The target is a bacterial heme-binding protein.

Target sequence: MLDYKTLGLEEAQRVIDAVIAYAREIDHPGIAVCVVDKGGEIIALARMDGKAARFTRAAHRKAYTGAIFERDTKGVIKFWDGQAKQGHRGPTDWNDTMITTLPGGYVVCHGKDVVGGVGVAGGNQQFSDEAFAELAIEALGEGFRHRVDWEQGR

Starting nanobody, numbered sequentially rather than by an antibody scheme: QVQLVESGGGLVQAGGSLRLSCTASGRTSSIKVVAWFRQAPGKERDRVSAILLKAGLTWYHDSVKGRFTISRDNAKNTVYLQMNSLKPEDTAVYYCAAGTTITTGNINDYDYWGQGTQVTVSS

In silico complex, binder last:
Amino acid sequence: MLDYKTLGLEEAQRVIDAVIAYAREIDHPGIAVCVVDKGGEIIALARMDGKAARFTRAAHRKAYTGAIFERDTKGVIKFWDGQAKQGHRGPTDWNDTMITTLPGGYVVCHGKDVVGGVGVAGGNQQFSDEAFAELAIEALGEGFRHRVDWEQGR
Amino acid sequence: QVQLVESGGGLVQAGGSLRLSCTASGRTSSIKVVAWFRQAPGKERDRVSAILLKAGLTWYHDSVKGRFTISRDNAKNTVYLQMNSLKPEDTAVYYCAAGTTITTGNINDYDYWGQGTQVTVSS
Repeated sequence: MLDYKTLGLEEAQRVIDAVIAYAREIDHPGIAVCVVDKGGEIIALARMDGKAARFTRAAHRKAYTGAIFERDTKGVIKFWDGQAKQGHRGPTDWNDTMITTLPGGYVVCHGKDVVGGVGVAGGNQQFSDEAFAELAIEALGEGFRHRVDWEQGR
Repeated sequence: QVQLVESGGGLVQAGGSLRLSCTASGRTSSIKVVAWFRQAPGKERDRVSAILLKAGLTWYHDSVKGRFTISRDNAKNTVYLQMNSLKPEDTAVYYCAAGTTITTGNINDYDYWGQGTQVTVSS
């Protein structure tokens, strides 16, 4: 048996509330935000009214990828490049349709522990998905961080 | 334990421009948000603009949207307010404020305040 830490509903709700409130305050056209646990399962998800339904799934896929790869979605590109240089076949061998390398998915770490992920979709050039994901990490508070590169045992 | 110093105020004709600066010193790593407030004579202090230092997300009061631009230089611990197309009603003392928590606009959530800089816009 193994014990592990994961995000809970209180943390997930704090993220959702902070991100949506700020998007409204700056009069953003709309975003979707998703928080997943350590296993990549949804704890909470919100999509602002008027935002197309596809952004819900995009936010989930970004959060899922961050949690499962234990790094931000843009770091998954670096991982793929390294695998290809070693002669490994690409992502078609994995056949996991939840994986995405689009920016806006952050792993959520607390100290050395990976505890879940957050994903944001529907940003624009002025207010990117990663800017909102950064706000999500800050809303979690002290000791929470994200990372682009994988860290073993850290 | 954080000190804020404003600069860049002054007298300008209507339609002119000014750039305000707010430089932070001390334990600046705890700061998450910086805002500009202004107070005209006999009025309450109102938030004009704000920026989340790490995320870079900005906010503007409706009365200044399209005319004012907030920006940051985190390496210099400095936040700027570029004020264009100034109007006489923009005349006020402008204050820099900093908060250690993410906040959407409550003045009481800002922990540190500068001394203020006067902006006067002549008609």

All structures here are computed, so every effect on binding is a prediction rather than a measurement.

## Candidate 1: positions 57 and 102

Once the binder's Leu57 is mutated to Ile and Ile102 to Ala, the predicted interaction is severely undermined. No reliable complex emerges, so only the old contacts offer clues. Leu57, in CDR2, nestles among the target's Tyr22, Phe127, Ala131, Phe132 and Leu135, while Ile102, in CDR3, meets Leu135 and Glu138. Earlier branching at 57 or lost bulk at 102 could spoil this fit. The starting nanobody remains the working design.

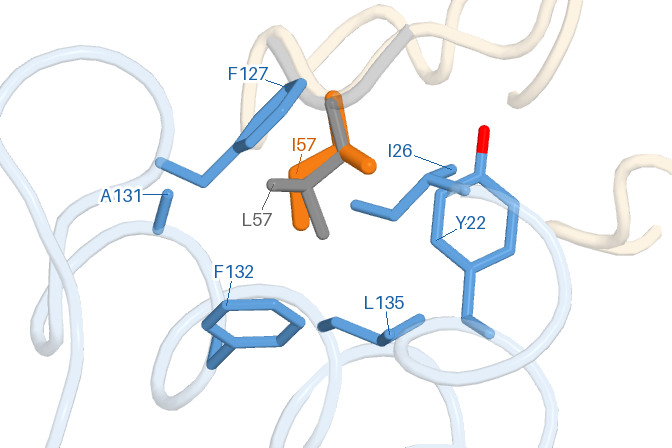
Leu57 to Ile, overlaid on the earlier pose near Tyr22, Phe127 and Leu135, with the old side chain gray, the new orange and target residues blue. Throughout, dashed lines are the polar contacts of just the one model drawn; the text counts only contacts that most of the models share.

## Candidate 2: positions 57 and 59

According to the structural model, Leu57 to Phe with Trp59 to Phe greatly decreases binding, leaving the pose uncertain. Trp59, also in CDR2, lies against the target's Glu25 and Ile26 and hydrogen-bonds to the Glu25 backbone. Phenylalanine cannot donate that bond, and at 57 its ring may crowd the space leucine fills.

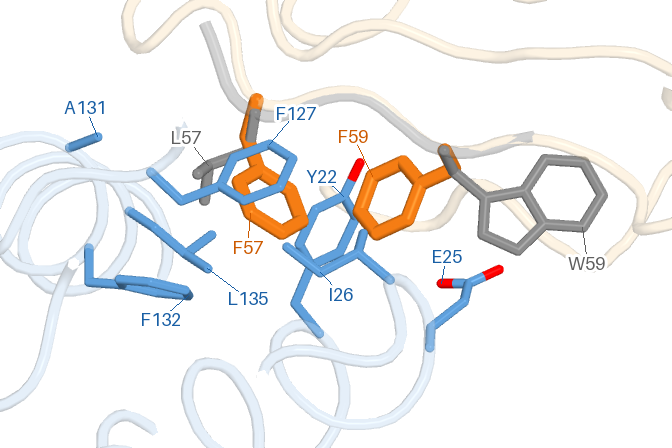
Leu57 to Phe and Trp59 to Phe, overlaid on the earlier pose near Tyr22, Glu25 and Phe127.

## Candidate 3: positions 58 and 59

Thr58 to Asp with Trp59 to Val makes predicted binding much weaker, with no dependable placement. The binder's Thr58 only grazes the target's Tyr22, Ile26 and Phe127, but these largely nonpolar neighbors may be poor company for a charge. Valine also gives up tryptophan's broad ring and hydrogen bond.

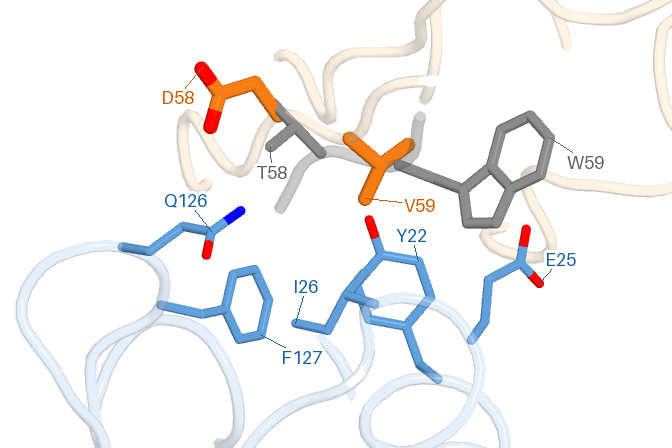
Thr58 to Asp and Trp59 to Val, with the target's Tyr22, Glu25, Ile26 and Phe127.

## Candidate 4: positions 52 and 58

Binding with Leu52 to Thr and Thr58 to Met is predicted to worsen sharply, and the model cannot settle on a complex. Leu52, in CDR2, rests against the target's Tyr22 and Leu135. Smaller, more polar threonine would probably cover them less well, although the longer methionine at 58 may share responsibility.

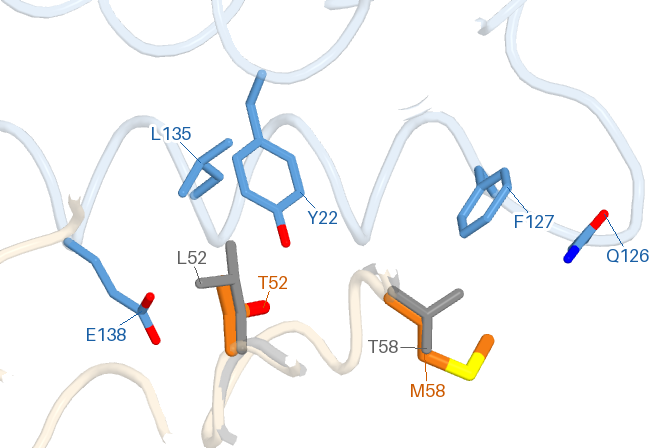
Leu52 to Thr and Thr58 to Met, with the target's Tyr22, Phe127 and Leu135.

## Candidate 5: positions 32 and 109

Once Lys32 is mutated to Tyr and Asp109 to Asn, the modeled interaction is badly undermined and the pose becomes unreliable. Neither Lys32, in CDR1, nor Asp109, in CDR3, touches the target consistently in the working design, so the contacts do not explain this result.

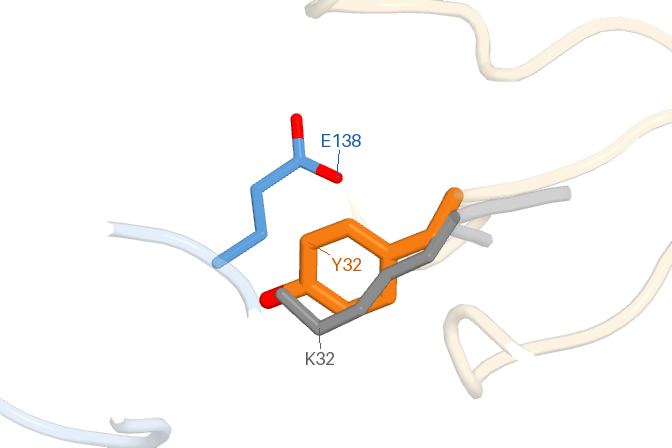
Lys32 to Tyr, with the target's Glu138.

## Candidate 6: positions 52 and 104

According to the structural model, Leu52 to Trp with Thr104 to Arg markedly decreases binding, and no credible complex forms. Tryptophan may be too large for leucine's place against the target's Tyr22 and Leu135. Thr104, in CDR3, merely brushes Tyr22 and Glu25, and the effect of a long, charged replacement cannot be separated out.

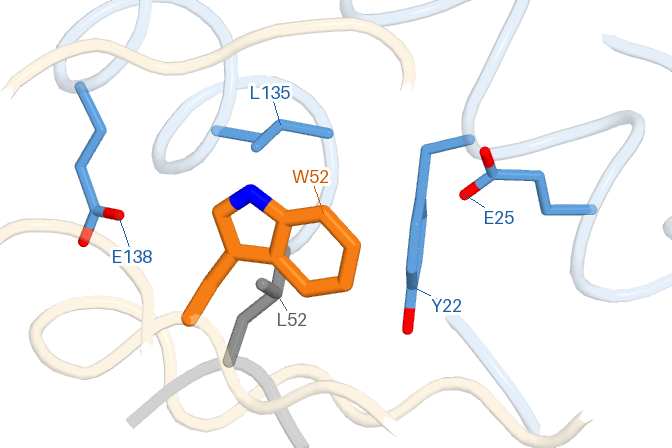
Leu52 to Trp, with the target's Tyr22, Glu25 and Leu135.

## Candidate 7: positions 52 and 102

Leu52 to Tyr with Ile102 to Val makes predicted binding stronger. Tyr52 retains the contacts with the target's Tyr22 and Leu135, which its flat ring may cover better. Val102, though shorter, keeps Leu135 and Glu138 and adds Ala139, suggesting a closer seat against that helix. The backbone hydrogen bond to Tyr22 passes from the binder's Leu57 to Thr58, and its Ala55 loses touch with Leu135. Both mutations enter the working design.

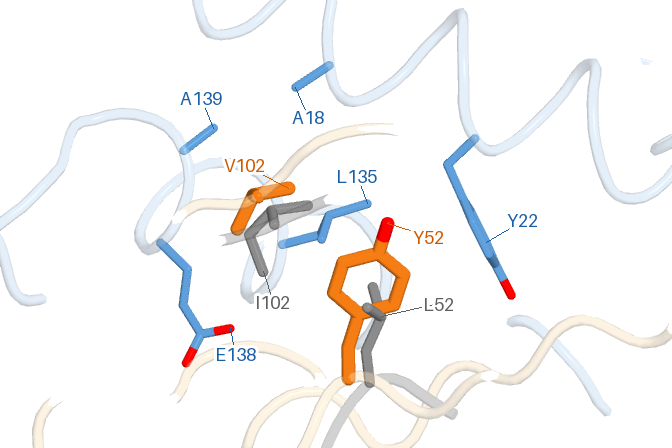
Leu52 to Tyr and Ile102 to Val, with the target's Tyr22, Leu135, Glu138 and Ala139.

## Candidate 8: positions 32 and 57

Binding with Lys32 to Asp and Leu57 to Gln is expected to worsen greatly, and the binder has no trustworthy position. Lys32 now lies just within reach of the target's Glu138, which could repel an aspartate. Glutamine would bring a polar amide into leucine's hydrophobic niche among the target's Tyr22, Phe127, Ala131 and Leu135.

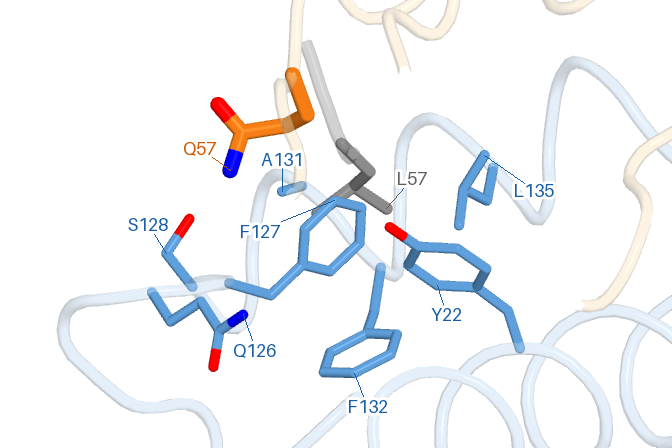
Leu57 to Gln, with the target's Tyr22, Phe127, Ala131 and Leu135.

## Candidate 9: positions 54 and 58

Once Lys54 is mutated to Tyr and Thr58 to Ser, the predicted interaction is heavily undermined, leaving the complex unresolved. Lys54, in CDR2, lies along the target's Glu134 and Glu138 and forms a salt bridge with Glu134, which tyrosine cannot replace. Serine could in principle keep Thr58's backbone bond to Tyr22, but may hold the loop less firmly.

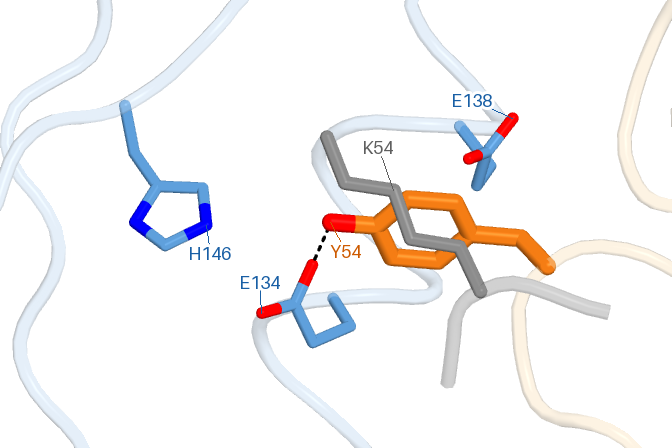
Lys54 to Tyr, with the target's Glu134 and Glu138.

## Candidate 10: positions 58 and 102

According to the structural model, Thr58 to Asp with Val102 to Ser strongly decreases binding and yields no convincing pose. Aspartate again places a charge near the target's Tyr22. Serine offers a small polar group where valine meets the target's Leu135, Glu138 and Ala139, probably sacrificing nonpolar contact.

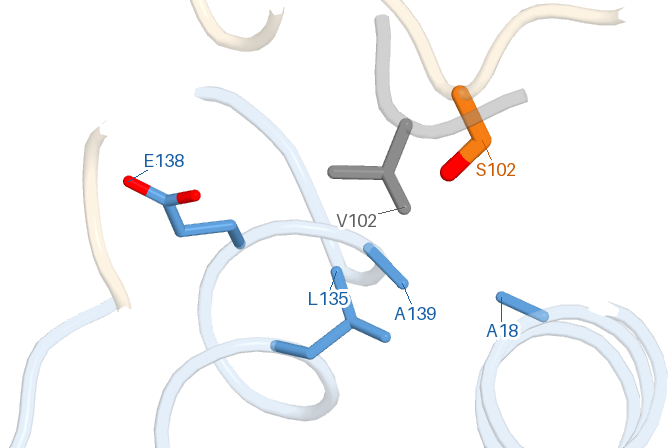
Val102 to Ser, overlaid on the earlier pose near Leu135, Glu138 and Ala139.

## Candidate 11: positions 32 and 57

Lys32 to Ala with Leu57 to Ser makes computed binding far weaker, with the binder's placement in doubt. Serine would leave much of the hydrophobic space between the target's Tyr22, Phe127 and Leu135 empty. Alanine also removes a positive charge near Glu138, so either mutation could contribute.

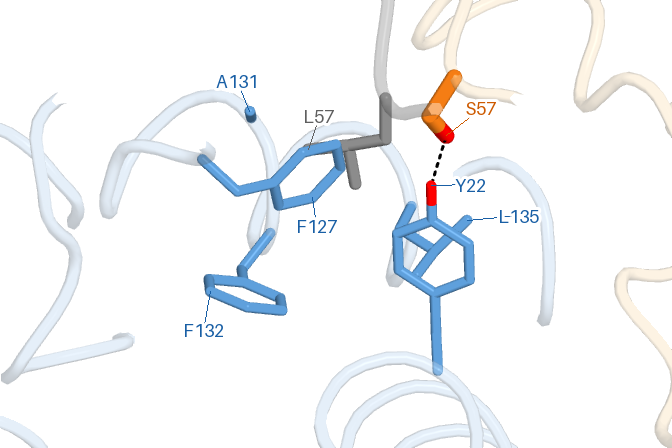
Leu57 to Ser, with the target's Tyr22, Phe127, Phe132 and Leu135.

## Candidate 12: positions 58 and 59

Binding with Thr58 to Pro and Trp59 to Tyr is predicted to improve. Pro58 keeps the backbone hydrogen bond to the target's Tyr22 and now presses against Phe127, while the binder's Ala55 regains Leu135. Proline's ring may both supply nonpolar surface and stiffen CDR2. Tyr59 stays against the target's Glu25 but loses the hydrogen bond and the Ile26 contact, so neither appears essential here. The working design takes both mutations.

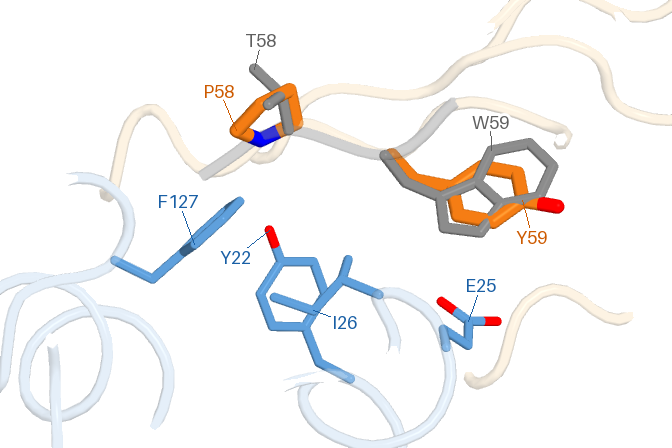
Thr58 to Pro and Trp59 to Tyr, with the target's Tyr22, Glu25, Ile26 and Phe127.

## Candidate 13: positions 52 and 59

Once Tyr52 is returned to Leu and Tyr59 to Trp, the predicted interaction is substantially undermined. Leu52 still meets the target's Tyr22 and Leu135, Trp59 touches Ile26 as well as Glu25, and the binder's Leu57 recovers its backbone bond to Tyr22. These contacts do not explain the decline, but the reversal suggests that at least one tyrosine matters. Both are retained.

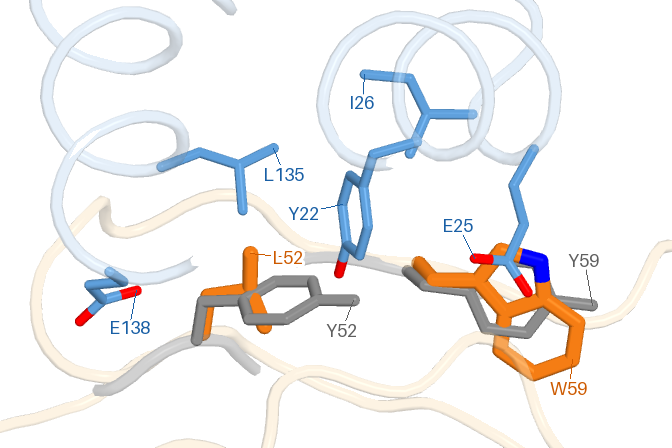
Tyr52 to Leu and Tyr59 to Trp, with the target's Tyr22, Glu25, Ile26 and Leu135.

## Candidate 14: positions 104 and 105

According to the structural model, Thr104 to Ile with Gly105 to Arg increases binding. Both original CDR3 residues only skim the target near Glu25. Arg105 now forms a salt bridge with that glutamate, whereas Ile104 just brushes Tyr22, and the binder's Ala55 loses Leu135 again. The new charge pair is the likelier explanation, though it is not tested alone. Both mutations join the working design.

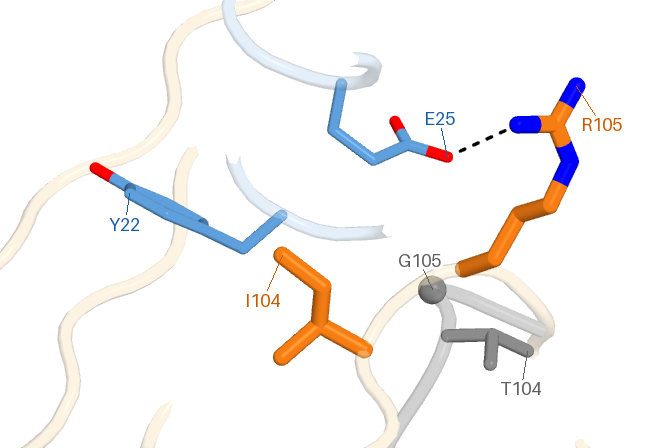
Thr104 to Ile and Gly105 to Arg near Tyr22 and Glu25, with the old binder overlaid on the new pose.

## Candidate 15: positions 54 and 105

Lys54 to Asn with Arg105 to Gln makes predicted binding weaker. Asn54 stays against the target's Glu134 and Glu138 but trades the Glu134 salt bridge for a hydrogen bond to Glu138. Gln105 loses the bridge to Glu25 and makes only glancing contact. Although the binder's Ala55 regains Leu135, neutral amides seem to suit these acidic sites less well than positive charges.

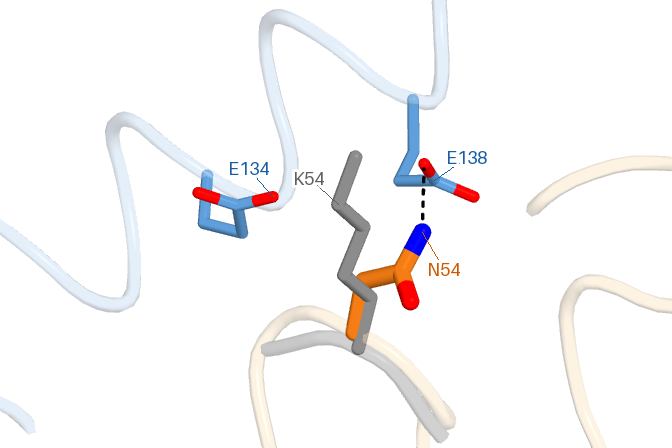
Lys54 to Asn, with the target's Glu134 and Glu138.

## Candidate 16: positions 57 and 102

Binding with Leu57 to Val and Val102 to Gly is expected to worsen severely, and no reliable arrangement is found. Valine has less reach into the pocket lined by the target's Tyr22, Phe127, Ala131, Phe132 and Leu135, and glycine offers no side chain to Leu135, Glu138 and Ala139. Both sites are probably left underfilled.

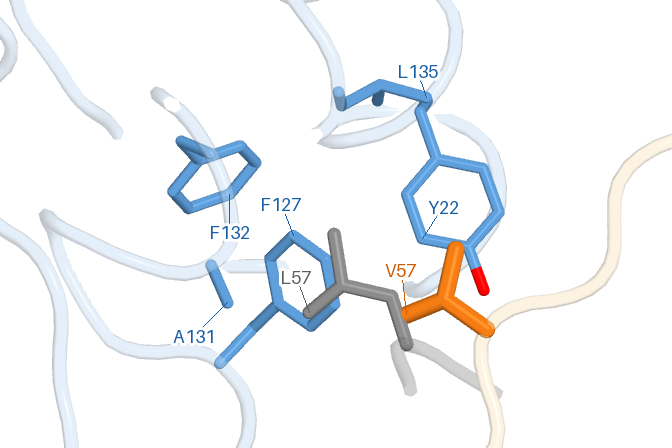
Leu57 to Val, with the target's Tyr22, Phe127, Phe132 and Leu135.

## Candidate 17: positions 59 and 102

Once Tyr59 and Val102 are both mutated to Leu, the modeled interaction is greatly undermined. Leu59 touches the target's Tyr22 and Glu25, and Leu102 keeps valine's partners. Elsewhere in the binder, Ala55 regains the target's Leu135 but Leu57 loses Phe127. The bulkier residue at 102 or the missing ring at 59 may shift the fit, though the contacts hardly account for so large a loss.

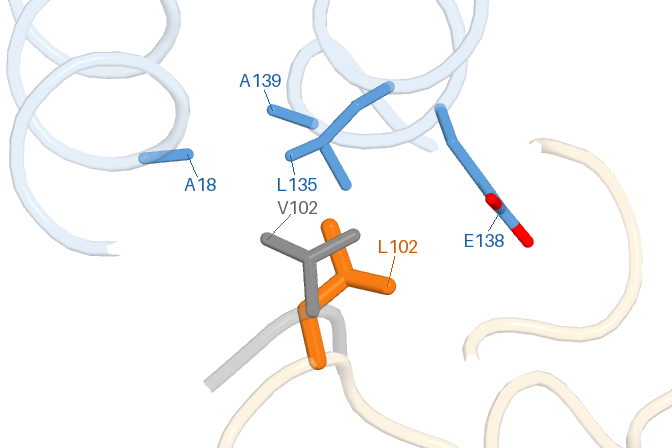
Val102 to Leu, with the target's Leu135, Glu138 and Ala139.

## Candidate 18: positions 54 and 55

According to the structural model, Lys54 to Arg with Ala55 to Pro decreases binding. Arg54 forms its salt bridge with the target's Glu138 and leaves Glu134. Pro55 adds Ala131 and Leu135 to alanine's Glu134 contact, yet the binder's Leu57 loses the target's Phe132. The extra contact at 55 may come at the cost of leucine's seating, and neither mutation is kept.

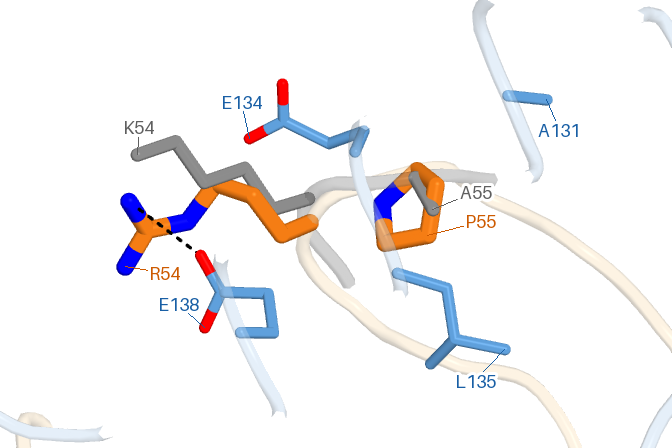
Lys54 to Arg and Ala55 to Pro, with the target's Ala131, Glu134, Leu135 and Glu138.

## What the predictions favor

The best design is candidate 14, which combines Leu52 to Tyr, Thr58 to Pro, Trp59 to Tyr, Ile102 to Val, Thr104 to Ile and Gly105 to Arg. Its interface is modeled with confidence, and its predicted binding is far better than that of the starting nanobody.

Final sequence: QVQLVESGGGLVQAGGSLRLSCTASGRTSSIKVVAWFRQAPGKERDRVSAIYLKAGLPYYHDSVKGRFTISRDNAKNTVYLQMNSLKPEDTAVYYCAAGTTVTIRNINDYDYWGQGTQVTVSS

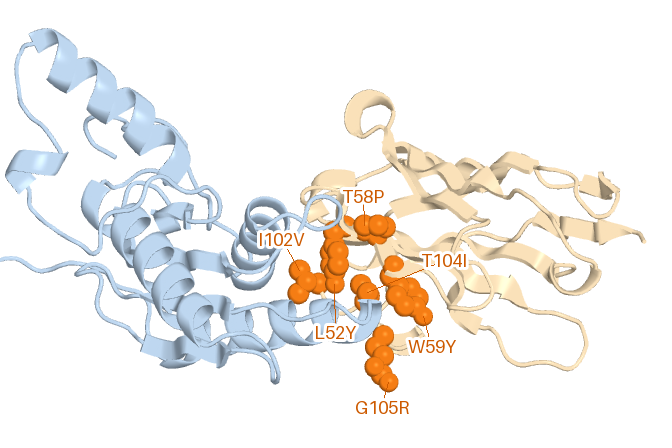
The final complex, with the target pale blue, the binder pale orange and side chains that differ from the start as orange spheres.

The predictions favor a closely fitted hydrophobic center around the target's Tyr22, Phe127 and Leu135. On the binder, Leu57 fills this center, and every candidate that replaces it loses a dependable pose. Around it, the preferred residues are tyrosine at 52 against Tyr22 and Leu135, proline at 58 against Phe127, tyrosine at 59 against Glu25, and compact valine at 102 against Leu135, Glu138 and Ala139.

At the acidic rim, the models favor positive side chains. The binder's framework Arg47 and its Arg105 form salt bridges with the target's Glu25, Lys54 pairs with Glu134, and Lys32 pairs with Glu138 in the final complex.

Because the mutations come in pairs, these preferences are inferences. They argue against removing the rim's positive charges, introducing aspartate at 32 or 58, placing small or polar residues at 57 or 102, and adding bulk as large as tryptophan at 52 or phenylalanine at 57.